Researcher: The target is ketosteroid isomerase from Chitinophagaceae: MENATKKTVESFLNALLNGDMETVAGLIHPDVKWTQPGNNRFSGIRNSAAEVFEMSAGWQAVSEGTFRLTGFSPIGVNGDEVACILHFKATSPGDGLDIDNIDVYSVRDNKIASAKIFSLDQQAEDSFWGN

The starting nanobody, numbered sequentially like the target, is: EVQLVESGGGLVQAGGSLRLSCAASGFTISKKFTYWYRQAPGKEREWVAAIEVDGETEYADSVKGRFTISRDNSKNTVYLQMNSLKPEDTAVYYCNVLVIMPNGLGGLYWGQGTQVTVSS

Here is the predicted structure of the unmutated complex.
């Protein structure tokens, strides 16, 4: 259980780190629950993989294609959940974004079934993403 | 230029069958993630079935064993065969296709939906 859970999350994040978006898409459960924090255009709950993909396209549109994951480390595993620290950067627009998040993922059917995202600089994120 | 057109909906009695079609134009349906979603009045949209890049299929628990998703590349169409229909299957059914671009997720395309009504 916990080994398979951690392996699924690591595979998902490694694919994201390497820009392997086909693998990323295949590791997201179609019925995923994805919660973005804060008060910006991407904040709130998404209840399907389609909505998550729309958000991801939105991230690239706002960041002019420069938003990317630059690193991650698992912190801990509890049952079907994994907590990770993630490092993100964007070099555009303006001064860009350089932030860390804590993400808690759950796994079902060897896919990401939920994600709860905690920003370590919510004000910077809200300002960068806008409304 | 890119379009998805759902068809095959209608009124059917409980226990009956329908086959929905999702015909793509402006791109090829082969080796794409394709999803069926449905939305009943006053409810959130819910996922029904998926066919992945490699042809693997996934189903929501509420439809597993009754619905079958398939892809016919020669007709550029994805199908949802719905058997043993129940009144709770009544909804507008939407087809959704993810087109991945070299620099990230490129396009997420939706059809207009097709109504399925299952009478008791």
């Amino acid at each position: 259980m916990e080994n398979a859970t951690k392996k699924t999350v690591e595979s998902f994040l490694n694919a994201l780190l390497n820009g392997d978006m086909e693998t990323v898409a295949g590791l997201i459960h179609p019925d995923v629950k994805w919660t973005q924090p804060g008060n910006n255009r991407f904040s709130g709950i998404r209840n399907s993989a389609a909505e998550v993909f729309e958000m991801s396209a939105g991230w690239q549109a706002v960041s002019e294609g420069t938003f990317r994951l630059t690193g991650f480390s698992p912190i801990g595993v509890n049952g079907d959940e994994v907590a990770c620290i993630l490092h993100f950067k964007a070099t555009s627009p303006g001064d860009g974004l350089d932030i860390d998040n804590i993400d808690v993922y759950s796994v079902r059917d060897n896919k990401i079934a939920s994600a709860k995202i905690f920003s370590l600089d919510q004000q910077a994120e809200d300002s960068f993403w806008g409304n | 230029e890119v379009q998805l057109v759902e068809s095959g909906g209608g009124l059917v009695q409980a226990g009956g069958s329908l086959r929905l079609s999702c015909a793509a134009s402006g791109f090829t349906i082969s080796k794409k993630f394709t999803y069926w979603y449905r939305q009943a009045p006053g409810k959130e949209r819910e996922w029904v079935a998926a066919i992945e890049v490699d042809g693997e299929t996934e189903y929501a628990d509420s439809v597993k064993g009754r619905f079958t998703i398939s892809r016919d590349n020669s007709k550029n169409t994805v199908y949802l065969q719905m058997n043993s229909l129940k009144p709770e299957d009544t909804a507008v059914y939407y087809c959704n296709v993810l087109v991945i671009m070299p620099n990230g997720l490129g396009g997420l395309y939706w059809g207009q939906g097709t109504q399925v009504t299952v009478s008791s």

Modeller: All structures and binding changes here are computed predictions, not laboratory measurements.

Researcher: The first step is F33L+I100K. Binder F33, in CDR1, rests on target A25 and G26, and I100, in CDR3, on target M21 and E22. What is your verdict?

Modeller: Unfavourable; predicted binding drops sharply. No reliable complex emerges. Shrinking the ring or putting a charge beside target M21 may spoil the packing, but the effects cannot be separated.

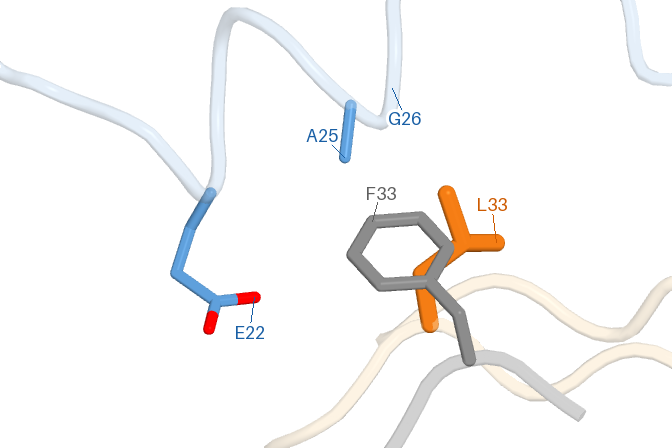
Binder F33L near target E22, A25 and G26, with the old side chain gray, the new one orange and target residues blue. In every panel, a dashed line is a polar contact in that particular model; a bond that most other predictions lack is treated as absent in the text.

Researcher: In CDR3, G104 grazes target M21, while L108 lies against target A50, F53 and E54. What's the likely effect of G104R+L108Y?

Modeller: Likely a large loss in predicted binding. The binder cannot be placed with confidence. Tyrosine may crowd the target helix, or the loop may need glycine's flexibility.

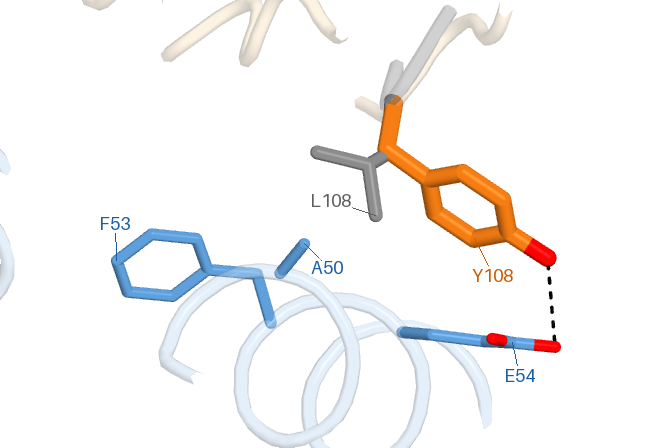
Binder L108Y beside target A50, F53 and E54.

Researcher: Binder L105, also in CDR3, touches target M21 and F53. Does L105I favour or disfavour binding?

Modeller: It favours binding in the prediction, and this design becomes the parent for subsequent replacements. Isoleucine keeps target F53 and loses M21. Its branching near the backbone may suit the loop, though the contacts don't explain the gain.

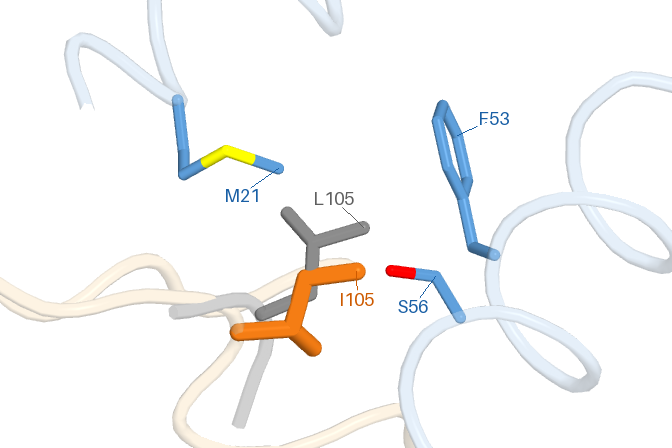
Binder L105I with target M21, F53 and S56.

Researcher: Binder F33 now meets target E22, A25 and G26. E52, in CDR2, forms a salt bridge with target K111, and G106, in CDR3, has no stable partner. How would affinity compare with F33H+E52F+G106F?

Modeller: Lower predicted affinity than the parent. H33 keeps target A25 and G26, F52 meets target G26, P30 and K111, and F106 reaches target M21, A25, F53 and S56. Binder E56 takes over the salt bridge, but binder E58 approaches the like-charged target D109, and binder Y37, V53 and W110 lose contacts. These costs may outweigh the new packing.

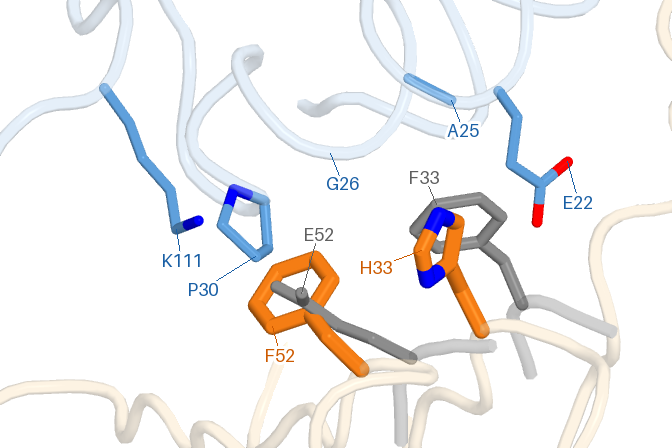
Binder F33H+E52F with target E22, A25, G26, P30 and K111.

Researcher: Does it bind better with F33L+L98K? F33 covers target E22, A25 and G26, and L98, in CDR3, leans on target F53.

Modeller: No, it is predicted to bind far worse. There is no trustworthy pose to inspect. Burying lysine against target F53 could be costly, though F33L may also contribute.

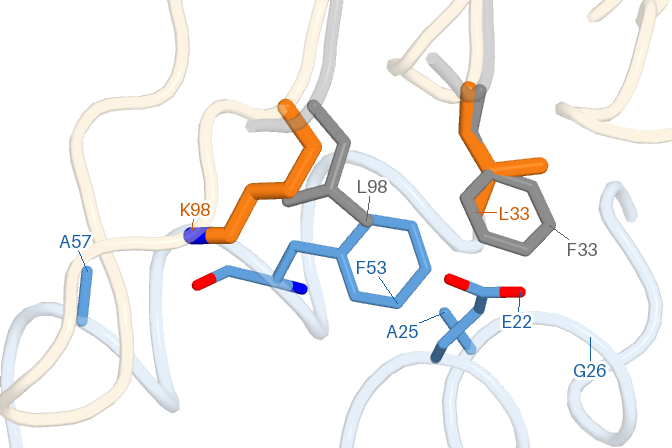
Binder F33L+L98K, overlaid on the parent's pose, with target E22, A25, G26, F53 and A57.

Researcher: Binder L98 contacts target F53, G104 brushes target M21, and L108 sits on target F53 and E54. What verdict would you give L98V+G104Y+L108Y?

Modeller: Unfavourable; computed binding falls steeply, with no convincing bound arrangement. Resizing both leucines may disrupt the fit around target F53, but losing the glycine could matter too.

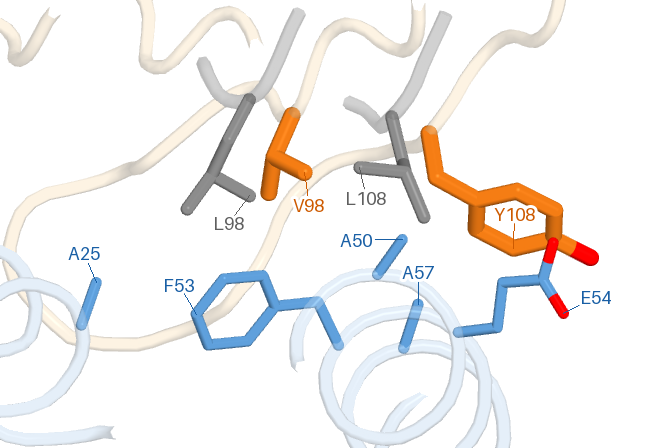
Binder L98V+L108Y with target A25, A50, F53, E54 and A57.

Researcher: What's the likely effect of F33H alone, changing the ring that lies over target E22, A25 and G26?

Modeller: A large loss in binding is expected. The binder finds no dependable placement. Histidine is smaller and more polar, so this parent probably relies on phenylalanine's packing against that helix.

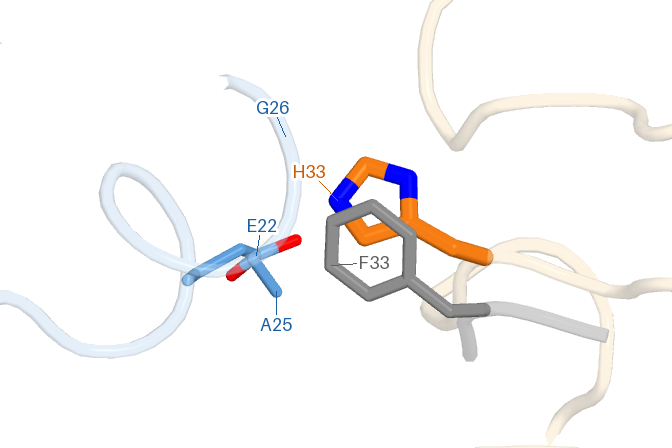
Binder F33H beside target E22, A25 and G26.

Researcher: Binder L108 touches target F53 and E54. Does L108T favour or disfavour binding?

Modeller: It does neither in the prediction, so the parent stays. Threonine keeps both contacts, while binder I105 picks up target M21 and binder F33 loses target E22. A compact side chain seems sufficient here.

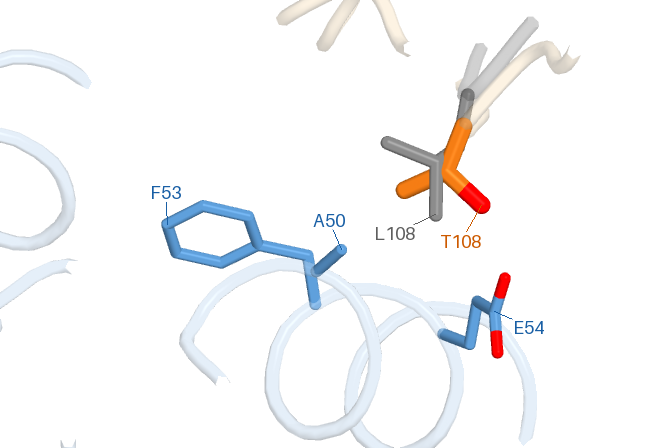
Binder L108T with target A50, F53 and E54.

Researcher: Imagine changing only E52F, at the glutamate paired with target K111. How would affinity compare?

Modeller: Much lower predicted affinity than the parent. The pose is too uncertain to read contacts from, but phenylalanine cannot balance lysine's charge, which suggests the salt bridge matters.

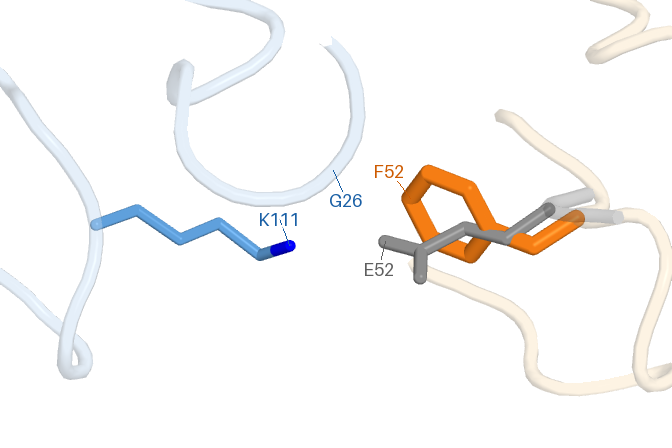
Binder E52F, overlaid on the parent's pose, with target G26 and K111.

Researcher: Does it bind better with F33H+G106F? F33 rests on target E22, A25 and G26, while G106 makes no lasting contact.

Modeller: Yes, far better as modelled, and this becomes the parent. H33 only skims those residues, but F106 settles against target M21, A25, F53 and S56. Binder A50 and E58 gain target P30, and binder I105 gains target Q60. Since F33H alone is harmful, G106F appears responsible, probably by filling a hydrophobic gap between two target helices. The earlier loss with E52F added to this pair again argues for keeping E52.

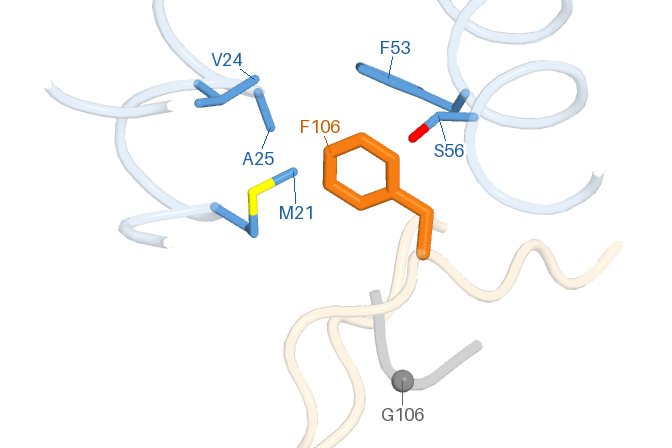
Binder G106F, with the old binder overlaid on the new pose, among target M21, V24, A25, F53 and S56.

Researcher: Neither K31 in CDR1 nor M101 in CDR3 consistently touches the target. What is your verdict on K31G+M101S?

Modeller: Favourable; predicted binding goes up, and both replacements carry forward. Neither new residue engages the target steadily, so contacts offer no explanation. An effect on loop shape is possible.

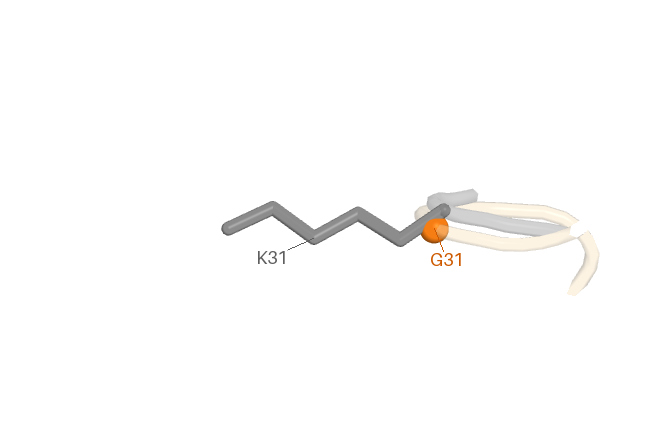
Binder K31G, with no target residue near enough to draw.

Researcher: In the binder's CDR2, A50 lightly touches target P30, V53 grazes target E22, and E58 meets target P30 and pairs with target K111. What's the likely effect of A50L+V53S+E58M?

Modeller: Likely a gain in predicted binding, making this the parent. L50 packs against target P30, S53 hydrogen-bonds to target E22, and M58 spreads across target H29, P30, D109 and K111. Fuller packing and the hydrogen bond plausibly repay the lost salt bridge, though no single replacement can be credited.

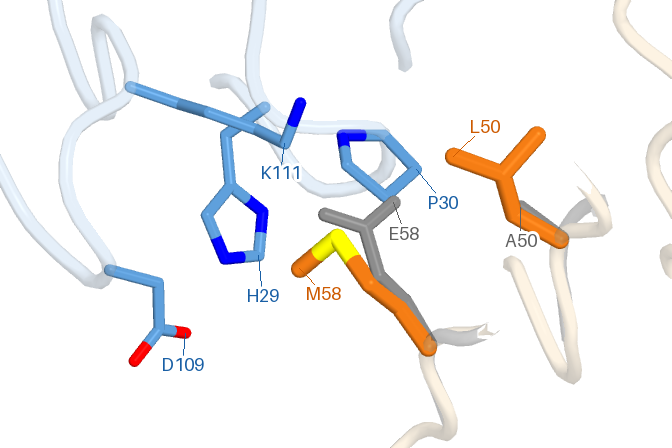
Binder A50L+E58M with target H29, P30, D109 and K111.

Researcher: Binder H33 now hydrogen-bonds to target E22, and G104 still brushes target M21. How would affinity compare with H33E+G104A?

Modeller: Lower computed affinity than the parent. E33 makes only faint contact with target A25 and G26, as does A104 with target G19 and M21. Target E22 loses its hydrogen bonds to both binder H33 and S53, perhaps because the new glutamate repels it. Alanine's share is unclear.

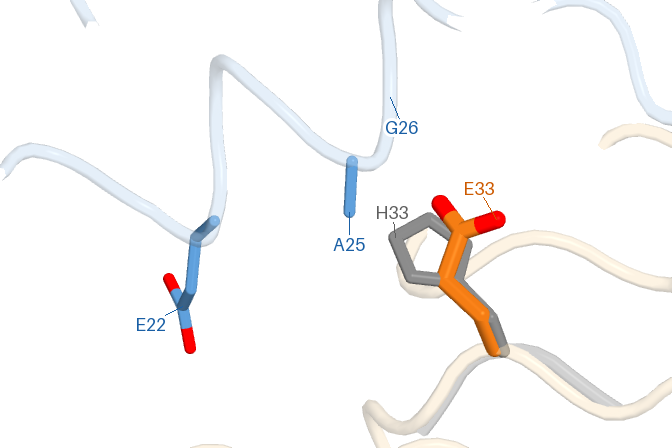
Binder H33E near target E22, A25 and G26.

Researcher: Y35, in CDR1, lies against target P30 and F53. Binder S53 bonds to target E22, and M58 covers target H29, P30, D109 and K111. Does it bind better with Y35I+S53K+M58T?

Modeller: No, predicted binding is far worse. Only glancing contacts remain at these positions: I35 with target P30 and A49, K53 with target E22, and T58 with target K111. Binder H33 also loses its hydrogen bond. The smaller side chains probably leave gaps, and lysine forms no salt bridge to compensate.

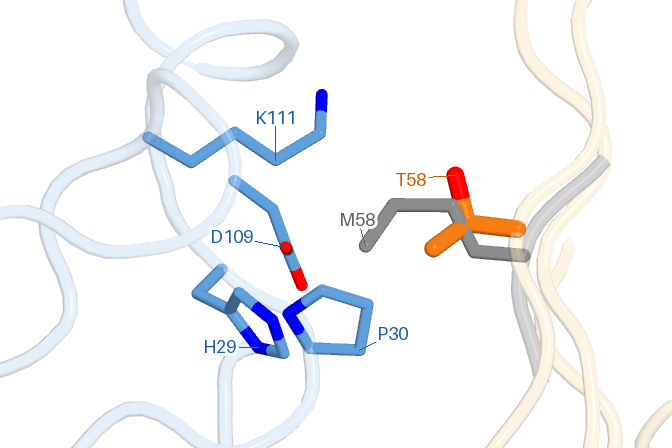
Binder M58T with target H29, P30, D109 and K111.

Researcher: Binder G104 skims target M21, and L108 rests on target A50, F53 and E54. Does G104E+L108R favour or disfavour binding?

Modeller: It strongly disfavours binding in the prediction. E104 just reaches target M21 and Q60, and R108 holds no stable contact, even with the acidic target E54. Binder W110 gains a hydrogen bond to that glutamate, but I105 loses target A57 and Q60, and F106 loses target M21. One or both charges may unsettle CDR3.

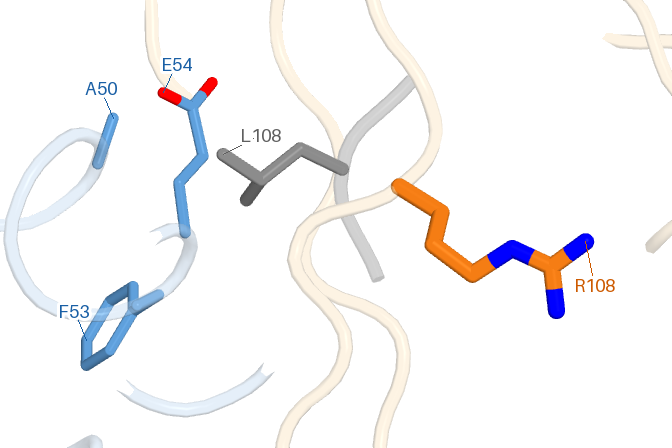
Binder L108R beside target A50, F53 and E54.

Researcher: Which design comes out best overall?

Modeller: The one carrying K31G+F33H+A50L+V53S+E58M+M101S+L105I+G106F. It is predicted to bind far better than the start, with a confidently modelled interface: EVQLVESGGGLVQAGGSLRLSCAASGFTISGKHTYWYRQAPGKEREWVALIESDGETMYADSVKGRFTISRDNSKNTVYLQMNSLKPEDTAVYYCNVLVISPNGIFGLYWGQGTQVTVSS

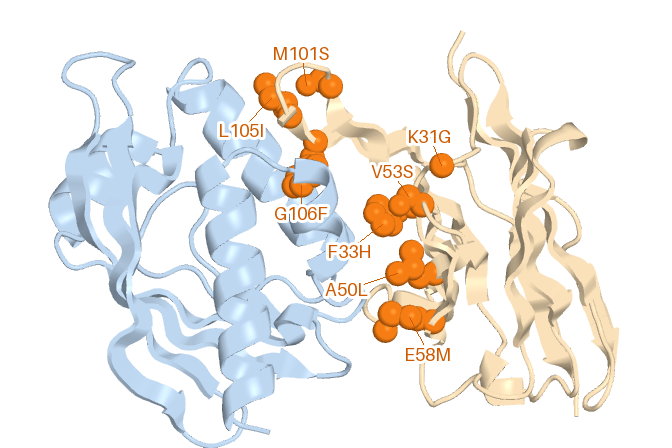
The final complex, with the target pale blue, the binder pale orange and side chains that differ from the start as orange spheres.

Researcher: What does this target want from a binder?

Modeller: The predictions favour hydrophobic CDR3 packing across the helices bearing target M21 and F53. Binder F106 spans both, supported by L98, I100, I105 and L108, with threonine tolerated at 108 in an earlier parent. Around target P30 they favour substantial aromatic or aliphatic side chains, as in binder Y35, W47, L50 and M58, while framework Y37 and W110 hold target A50. The target's charges are best met by binder E52 pairing with K111, and by hydrogen-bond donors, binder H33 and S53, facing E22.

They argue against replacing binder E52 with phenylalanine, or using H33 without F106. More tentatively, since these replacements come in combinations, they disfavour charges at binder 33, 53, 98, 100 and 108, tyrosine at 108, smaller residues at 35 and 58, and giving up G104.